# Shaping a minibinder for a Planctomycetota BRCT domain-containing protein

The target is a BRCT domain-containing protein from Planctomycetota.

Target sequence: MKRKKTYGFSVVLTARSLSAEECDALYEAGCDDGTIVTRNRVTFIAFDRKAESLEQAIRSATANVRAAGFEIVRVEMPALV

Starting minibinder: SKGRRIMPVILADGTIFLFVVGLGQSLERLYNMLERIRRLIEHYRRTLTPEDFQRALAQFEEVRRYVERVIPEKKRLLAAQ

The predicted pose of the binder on its target:
């Protein structure tokens, strides 16, 4: 049996703000374990992602974000508030 | 509609959190959102002025209360299978 841990990290988007419809798209694509944050005209998703490894957590989260139609600038550790 | 609610928390410095809450989320993710809210409250209690913290707290608590209402509704839906 493989153990999963919760990993905190942020995925920074190229978008500077999100509409309600865009937030829904992120949720629909699997980003419902993330909090959408806009600070200083930067938008990021702060994830608490349960996965087998940090690599798997980041890979799956970035895949979810891209599937929702968003481009990623970078991933930051740890998840920022 | 989609049965989701987007709830903002707006901080004095212009930071905006968007919480997406709905029956489409698993119970695990709803509980994880409560824990995320708890961590944010703890963080901002230490880092904001008392006045700014009280304004942020009221908003975080509104989200927390809504999530706490969604959880029993989700449990009822799962039990009705």
């Amino acid at each position: 049996m493989k153990r999963k841990k919760t990993y905190g990290f942020s995925v920074v988007l190229t978008a500077r703000s999100l509409s309600a419809e865009e937030c829904d798209a992120l949720y629909e694509a699997g980003c419902d374990d993330g909090t959408i944050v806009t600070r200083n005209r930067v938008t990021f998703i702060a994830f608490d992602r349960k996965a087998e490894s940090l690599e798997q957590a980041i890979r799956s989260a970035t895949a979810n974000v891209r599937a929702a139609g968003f481009e990623i600038v970078r991933v930051e550790m740890p998840a920022l508030v | 509609s989609k049965g989701r609610r987007i709830m903002p928390v707006i901080l004095a410095d212009g930071t905006i959190f968007l919480f997406v809450v709905g029956l489409g989320q698993s119970l695990e993710r709803l509980y994880n959102m409560l824990e995320r809210i708890r961590r944010l409250i703890e963080h901002y209690r230490r880092t904001l002025t008392p006045e700014d913290f009280q304004r942020a707290l009221a908003q975080f608590e509104e989200v927390r209360r809504y999530v706490e209402r969604v959880i029993p509704e989700k449990k009822r839906l799962l039990a009705a299978q």

Every structure and effect described here is a computed prediction, and none has been tested experimentally.

## Around the target's V81 and Y27

What would you expect from H43→F in the binder's first helix? Expect roughly unchanged binding. Phenylalanine rests against the target's V81, just as histidine does. The binder's F17 also reaches V81, and its R36 gains a hydrogen bond to the backbone of target A46, but neither brings a clear benefit. The starting sequence remains the working design.

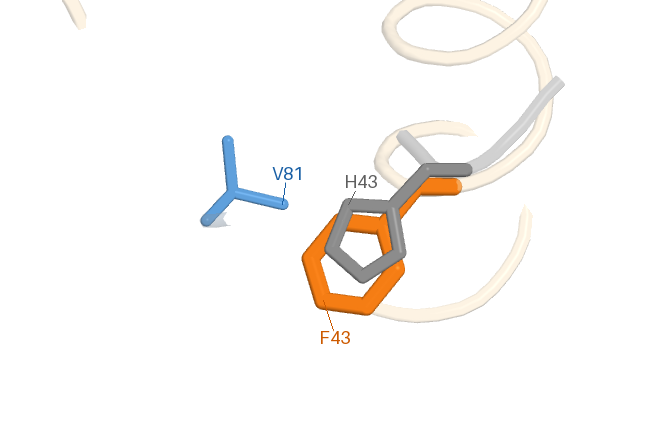
H43→F beside target V81, with the old side chain in gray, the new one in orange and the target in blue. Dashes in these pictures mark polar contacts in a single prediction; a bond that most other predictions lack is treated as absent in the text.

True or false: the R4→Q variant binds less tightly than the working design. True, according to the prediction. From the binder's first strand, R4 forms salt bridges with the target's D24 and E28 and lies against Y27 and E28. Glutamine keeps only the Y27 contact. This acidic stretch of target helix probably needs the charge that arginine supplies, so R4 stays.

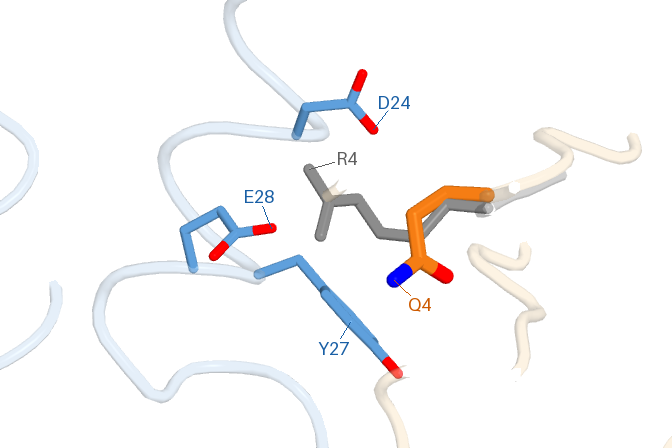
R4→Q with target D24, Y27 and E28.

Does G22→Y, in the binder's second strand, cost us anything? Yes, predicted binding weakens. Glycine only grazes the target's Y27, while tyrosine makes a hydrogen bond to target D32. However, the binder's Q25 no longer rests against Y27. The bulky ring may disturb the neighboring loop by more than its hydrogen bond repays, and glycine is retained.

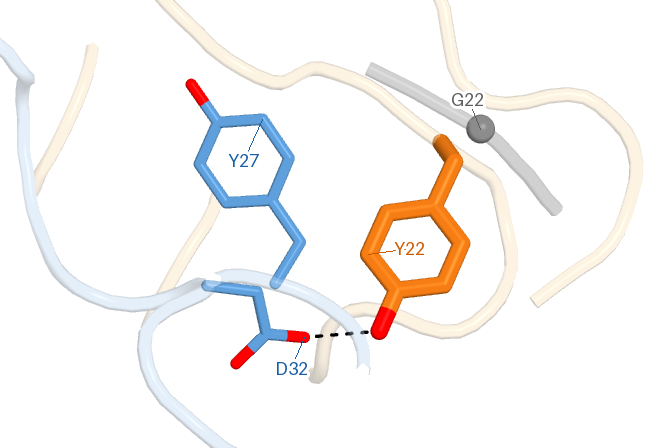
G22→Y with target Y27 and D32.

## The paired strands and their surroundings

Is the L18→K variant, also in the binder's second strand, worse at binding? No, it is predicted to be far better. Leucine leans on the target's I36, and the two residues pair through their backbones. Lysine preserves that pairing, trades the side-chain contact with I36 for one with target C23, and adds a hydrogen bond to the backbone of the target's own L18.

Lysine's long, flexible chain can lie along a nonpolar surface while offering an amino group to a backbone carbonyl, which plausibly explains the gain. This variant becomes the working design.

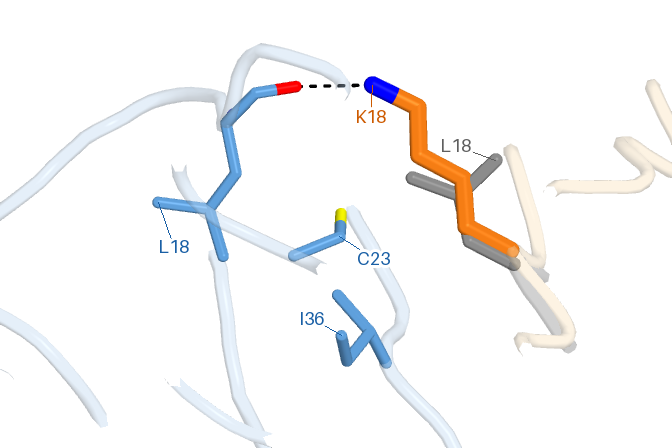
Binder L18→K with target L18, C23 and I36.

What should we expect if the binder's I16 is trimmed with I16→V? Probably about the same binding. Both residues hydrogen-bond to the target's T38 from backbone to backbone, an interaction that has no need of isoleucine's extra carbon. The working design keeps I16.

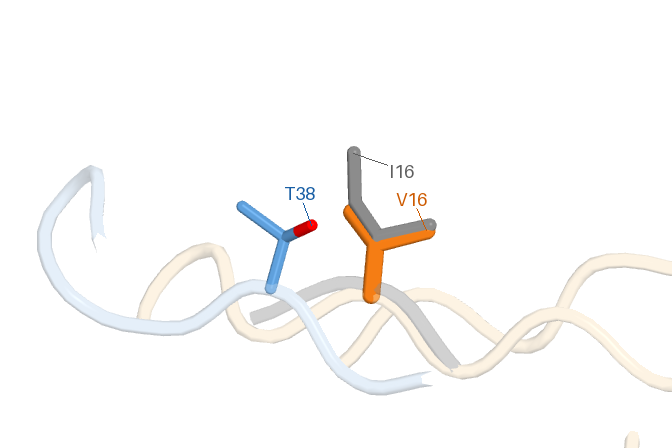
I16→V with target T38.

True or false: R29→H, in the binder's first helix, loosens binding. False; modelled binding is roughly equal. Arginine lies against the target's D32 and D33 and forms salt bridges with them, whereas histidine merely touches D33.

Elsewhere, binder K18 loses contact with target C23, and binder R39 loses its salt bridge to target D48. New hydrogen bonds may compensate, linking binder Q25 to the backbone of target D32 and binder E28 to target T6. With no net gain, R29 stays.

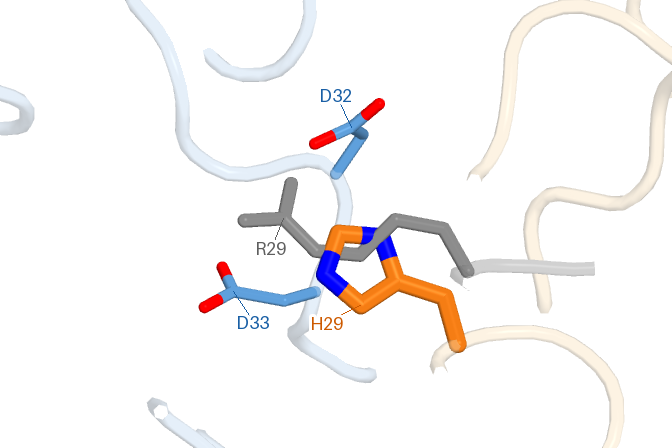
R29→H with target D32 and D33.

Does I6→T, in the binder's first strand, carry a price? No, binding is predicted to hold. Isoleucine touches A20 on the target's helix, and threonine touches both A20 and C23. The site seems to accept a smaller, more polar side chain without rewarding it, so the substitution is not carried forward.

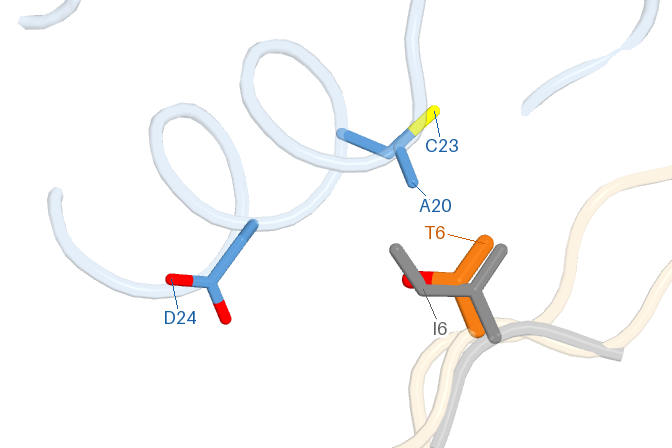
Binder I6→T with target A20, C23 and D24.

Is V20→Y, in the binder's second strand, worse than the working design? No, it is computed to be about equivalent. Valine sits against the target's C23 and Y27. Tyrosine keeps those contacts, extends to I36 and hydrogen-bonds to the backbone of C23 and D24.

Other contacts shift in both directions. Binder Q25 and R29 gain hydrogen bonds to the backbone of target D32, but R29 loses its salt bridge there, I6 leaves target A20, and R36 loses its hydrogen bond to target T35. These exchanges may cancel out, and V20 remains.

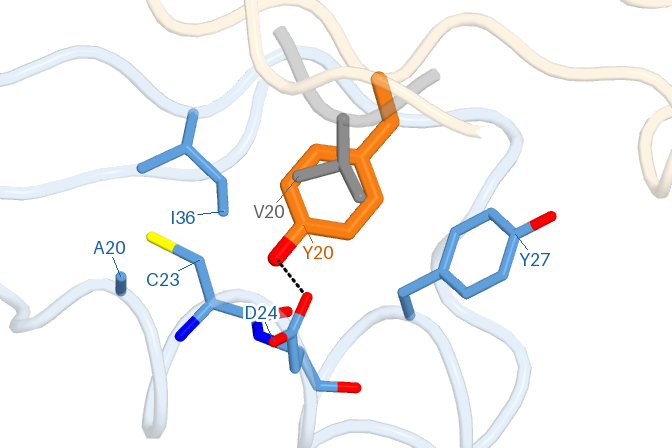
V20→Y with target A20, C23, D24, Y27 and I36.

## Facing the target's helix and loops

What would you expect from reversing a binder charge with R4→E? Weaker binding is likely. The salt bridges to the target's D24 and E28 disappear, leaving glutamate merely touching D24, another acid. The binder's E28 also loses its salt bridge to target K50. Since neutral glutamine falls short here too, the missing positive charge is the simplest explanation for both results. R4 is kept.

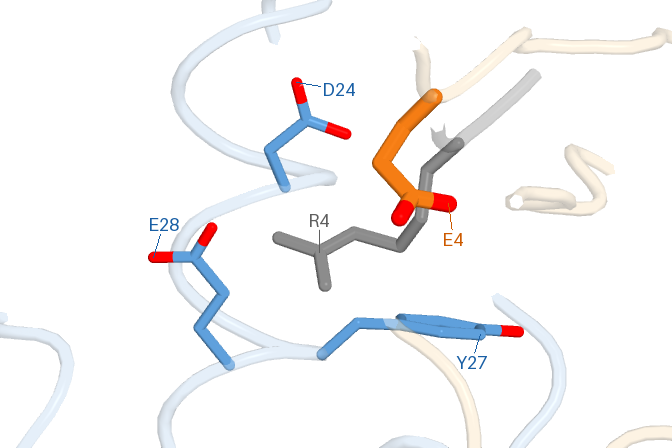
R4→E with target D24, Y27 and E28.

True or false: the binder's K18→W variant holds the target less tightly. True, the prediction is for weaker binding. Tryptophan maintains the backbone pairing with target I36 and presses against C23 and I36, while binder I6 gains contact with target D24. What disappears is the hydrogen bond to the backbone of target L18. Leucine also lacks that bond, suggesting that a flexible chain with a polar tip suits this site better than hydrophobic bulk. Lysine stays.

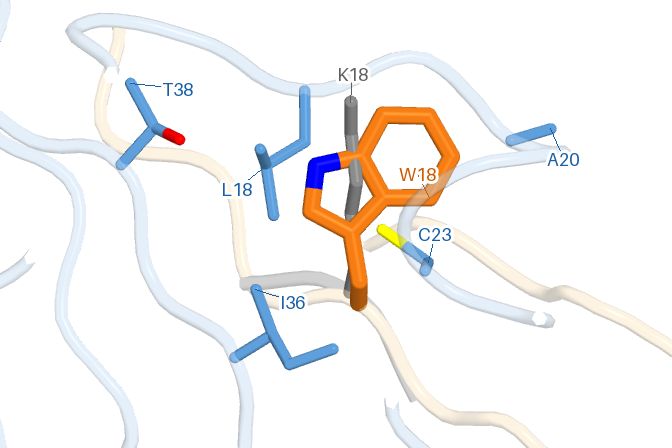
K18→W with target L18, A20, C23, I36 and T38.

Does R36→M, in the binder's first helix, cost any binding? No, predicted binding improves. Arginine forms a salt bridge with the target's D48 and hydrogen-bonds to T35 and the backbone of D33. Methionine gives these up and settles against L80, near the target's C-terminus.

The binder's R29 and R39 also lose salt bridges, to target D32 and D48 respectively. Meanwhile, binder R4 meets target Y27, and hydrogen bonds form from binder Q25 to the backbone of target D32 and from binder E28 to target T6. A nonpolar contact with L80 may be worth more than polar bonds that compete with water, though the wider rearrangement could contribute. The working design now carries M36 alongside K18.

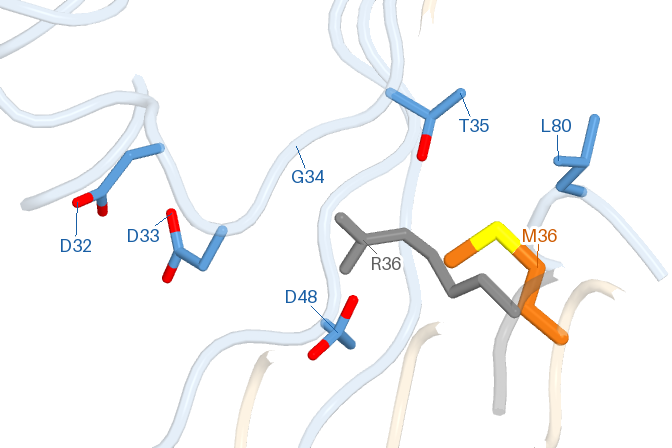
R36→M with target D32, D33, G34, T35, D48 and L80.

Is the binder's F17→Y variant any worse at binding? No, it is modelled as roughly equivalent. Either ring lies against the target's V37 and L80, and tyrosine adds a hydrogen bond to the backbone of L80. The shared aromatic contact appears to matter more than the hydroxyl, and F17 is retained.

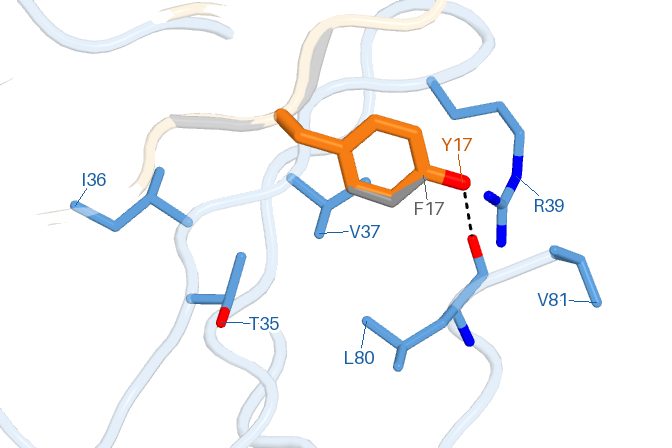
F17→Y with target T35, I36, V37, R39, L80 and V81.

## The binder's N-terminus and second strand

What would you expect from K2→E at the start of the binder chain? Expect little change in binding. Lysine forms a salt bridge with the target's D24, while glutamate finds no lasting contact. A residue in a terminal loop can probably swing into solvent, making its charge less important than that of R4. The working design is unchanged.

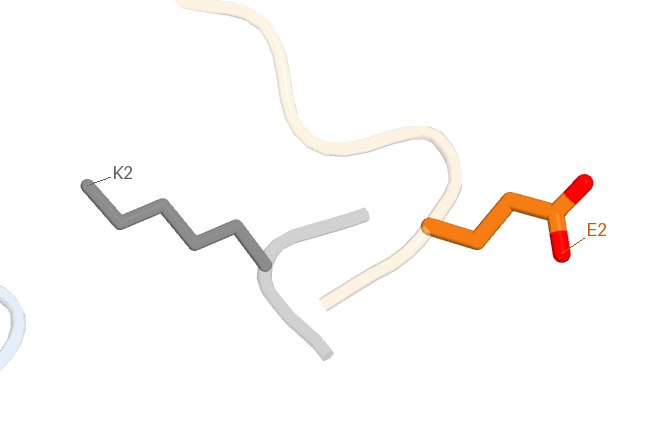
K2→E, with the old binder laid onto the new pose and no target residue close enough to draw.

True or false: the binder's F19→K variant binds less tightly than the working design. True, and the predicted loss is large. Phenylalanine lies against T35 on the target's strand. Lysine still touches T35, and it also contacts G34 and hydrogen-bonds to that residue's backbone.

Binder I6 and V20 gain contact with target C23, and F17 with T35. However, binder R29 loses hydrogen bonds to the backbone of target D32 and G34, and binder E28 loses its bond to target T6. The contacts alone do not explain so large a drop. Perhaps the ring helps seat the binder's helix against its strand, or the charge sits poorly in a sheltered spot. F19 stays.

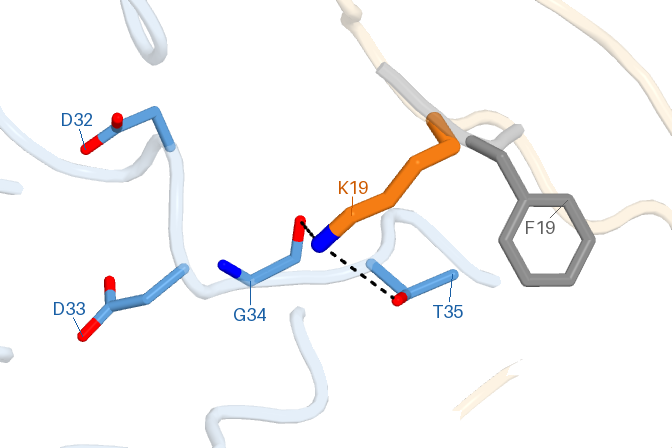
F19→K with target D32, D33, G34 and T35.

Does placing an acid in the binder's strand with I16→D cost us anything? No, computed binding holds. As with valine, the backbone pairing to target T38 survives, so the side chain seems to matter little. Binder K18 does lose its hydrogen bond to the backbone of target L18, which cautions against crediting that bond alone for lysine's advantage. I16 is kept.

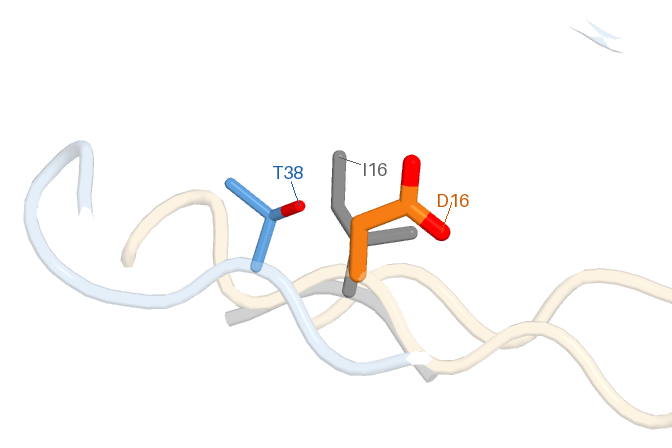
I16→D with target T38.

Is the binder's K2→L variant a worse partner for the target? No, it is predicted to be about equivalent. Like glutamate, leucine gives up the salt bridge to target D24 and makes no stable contact in its place. That bridge appears dispensable, and with nothing gained, K2 stays.

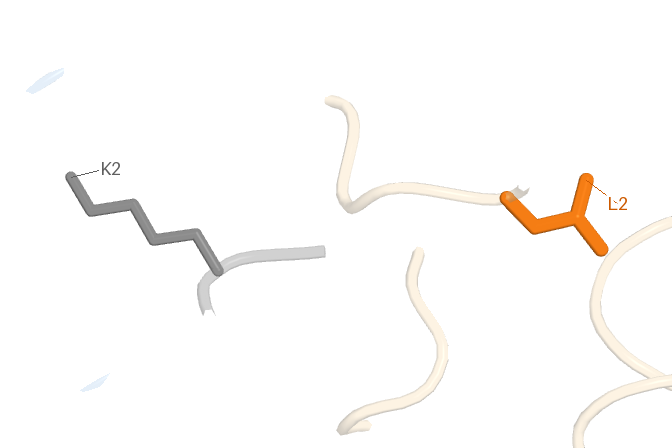
K2→L, with the old binder laid onto the new pose and no target residue near enough to show.

## What this target wants

The best design overall carries L18→K + R36→M. It is predicted to bind far better than the starting minibinder, and its interface is modelled with confidence.

Final sequence: SKGRRIMPVILADGTIFKFVVGLGQSLERLYNMLEMIRRLIEHYRRTLTPEDFQRALAQFEEVRRYVERVIPEKKRLLAAQ

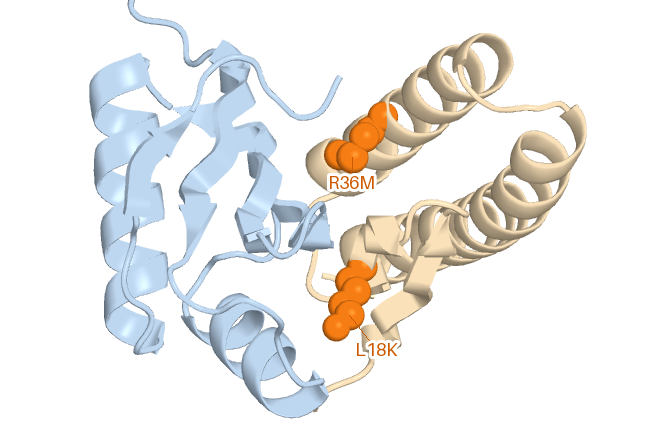
The final complex, with the target in pale blue, the binder in pale orange and the side chains that differ from the start as orange spheres.

The predictions favor a binder that pairs its strand with the target's, using the backbone at positions 16 and 18 to meet target T38 and I36. Along that strand, they prefer lysine at 18, within reach of the backbone of target L18, and phenylalanine at 19, against target T35. Either phenylalanine or tyrosine serves at 17, beside target V37 and L80.

On the flanks, they favor positively charged arginine at binder position 4, facing target D24 and E28, and nonpolar methionine at 36, against target L80. Binder positions 2, 6, 16, 20, 29 and 43 tolerate the substitutions tried, each tested on its own.

The changes the predictions discourage are removing the positive charge at 4, using leucine or tryptophan at 18, replacing glycine with tyrosine at 22 and, above all, putting lysine in place of the ring at 19. An extra hydrogen bond or salt bridge is not enough to recommend a substitution here, because its predicted value depends on where it sits and what it displaces.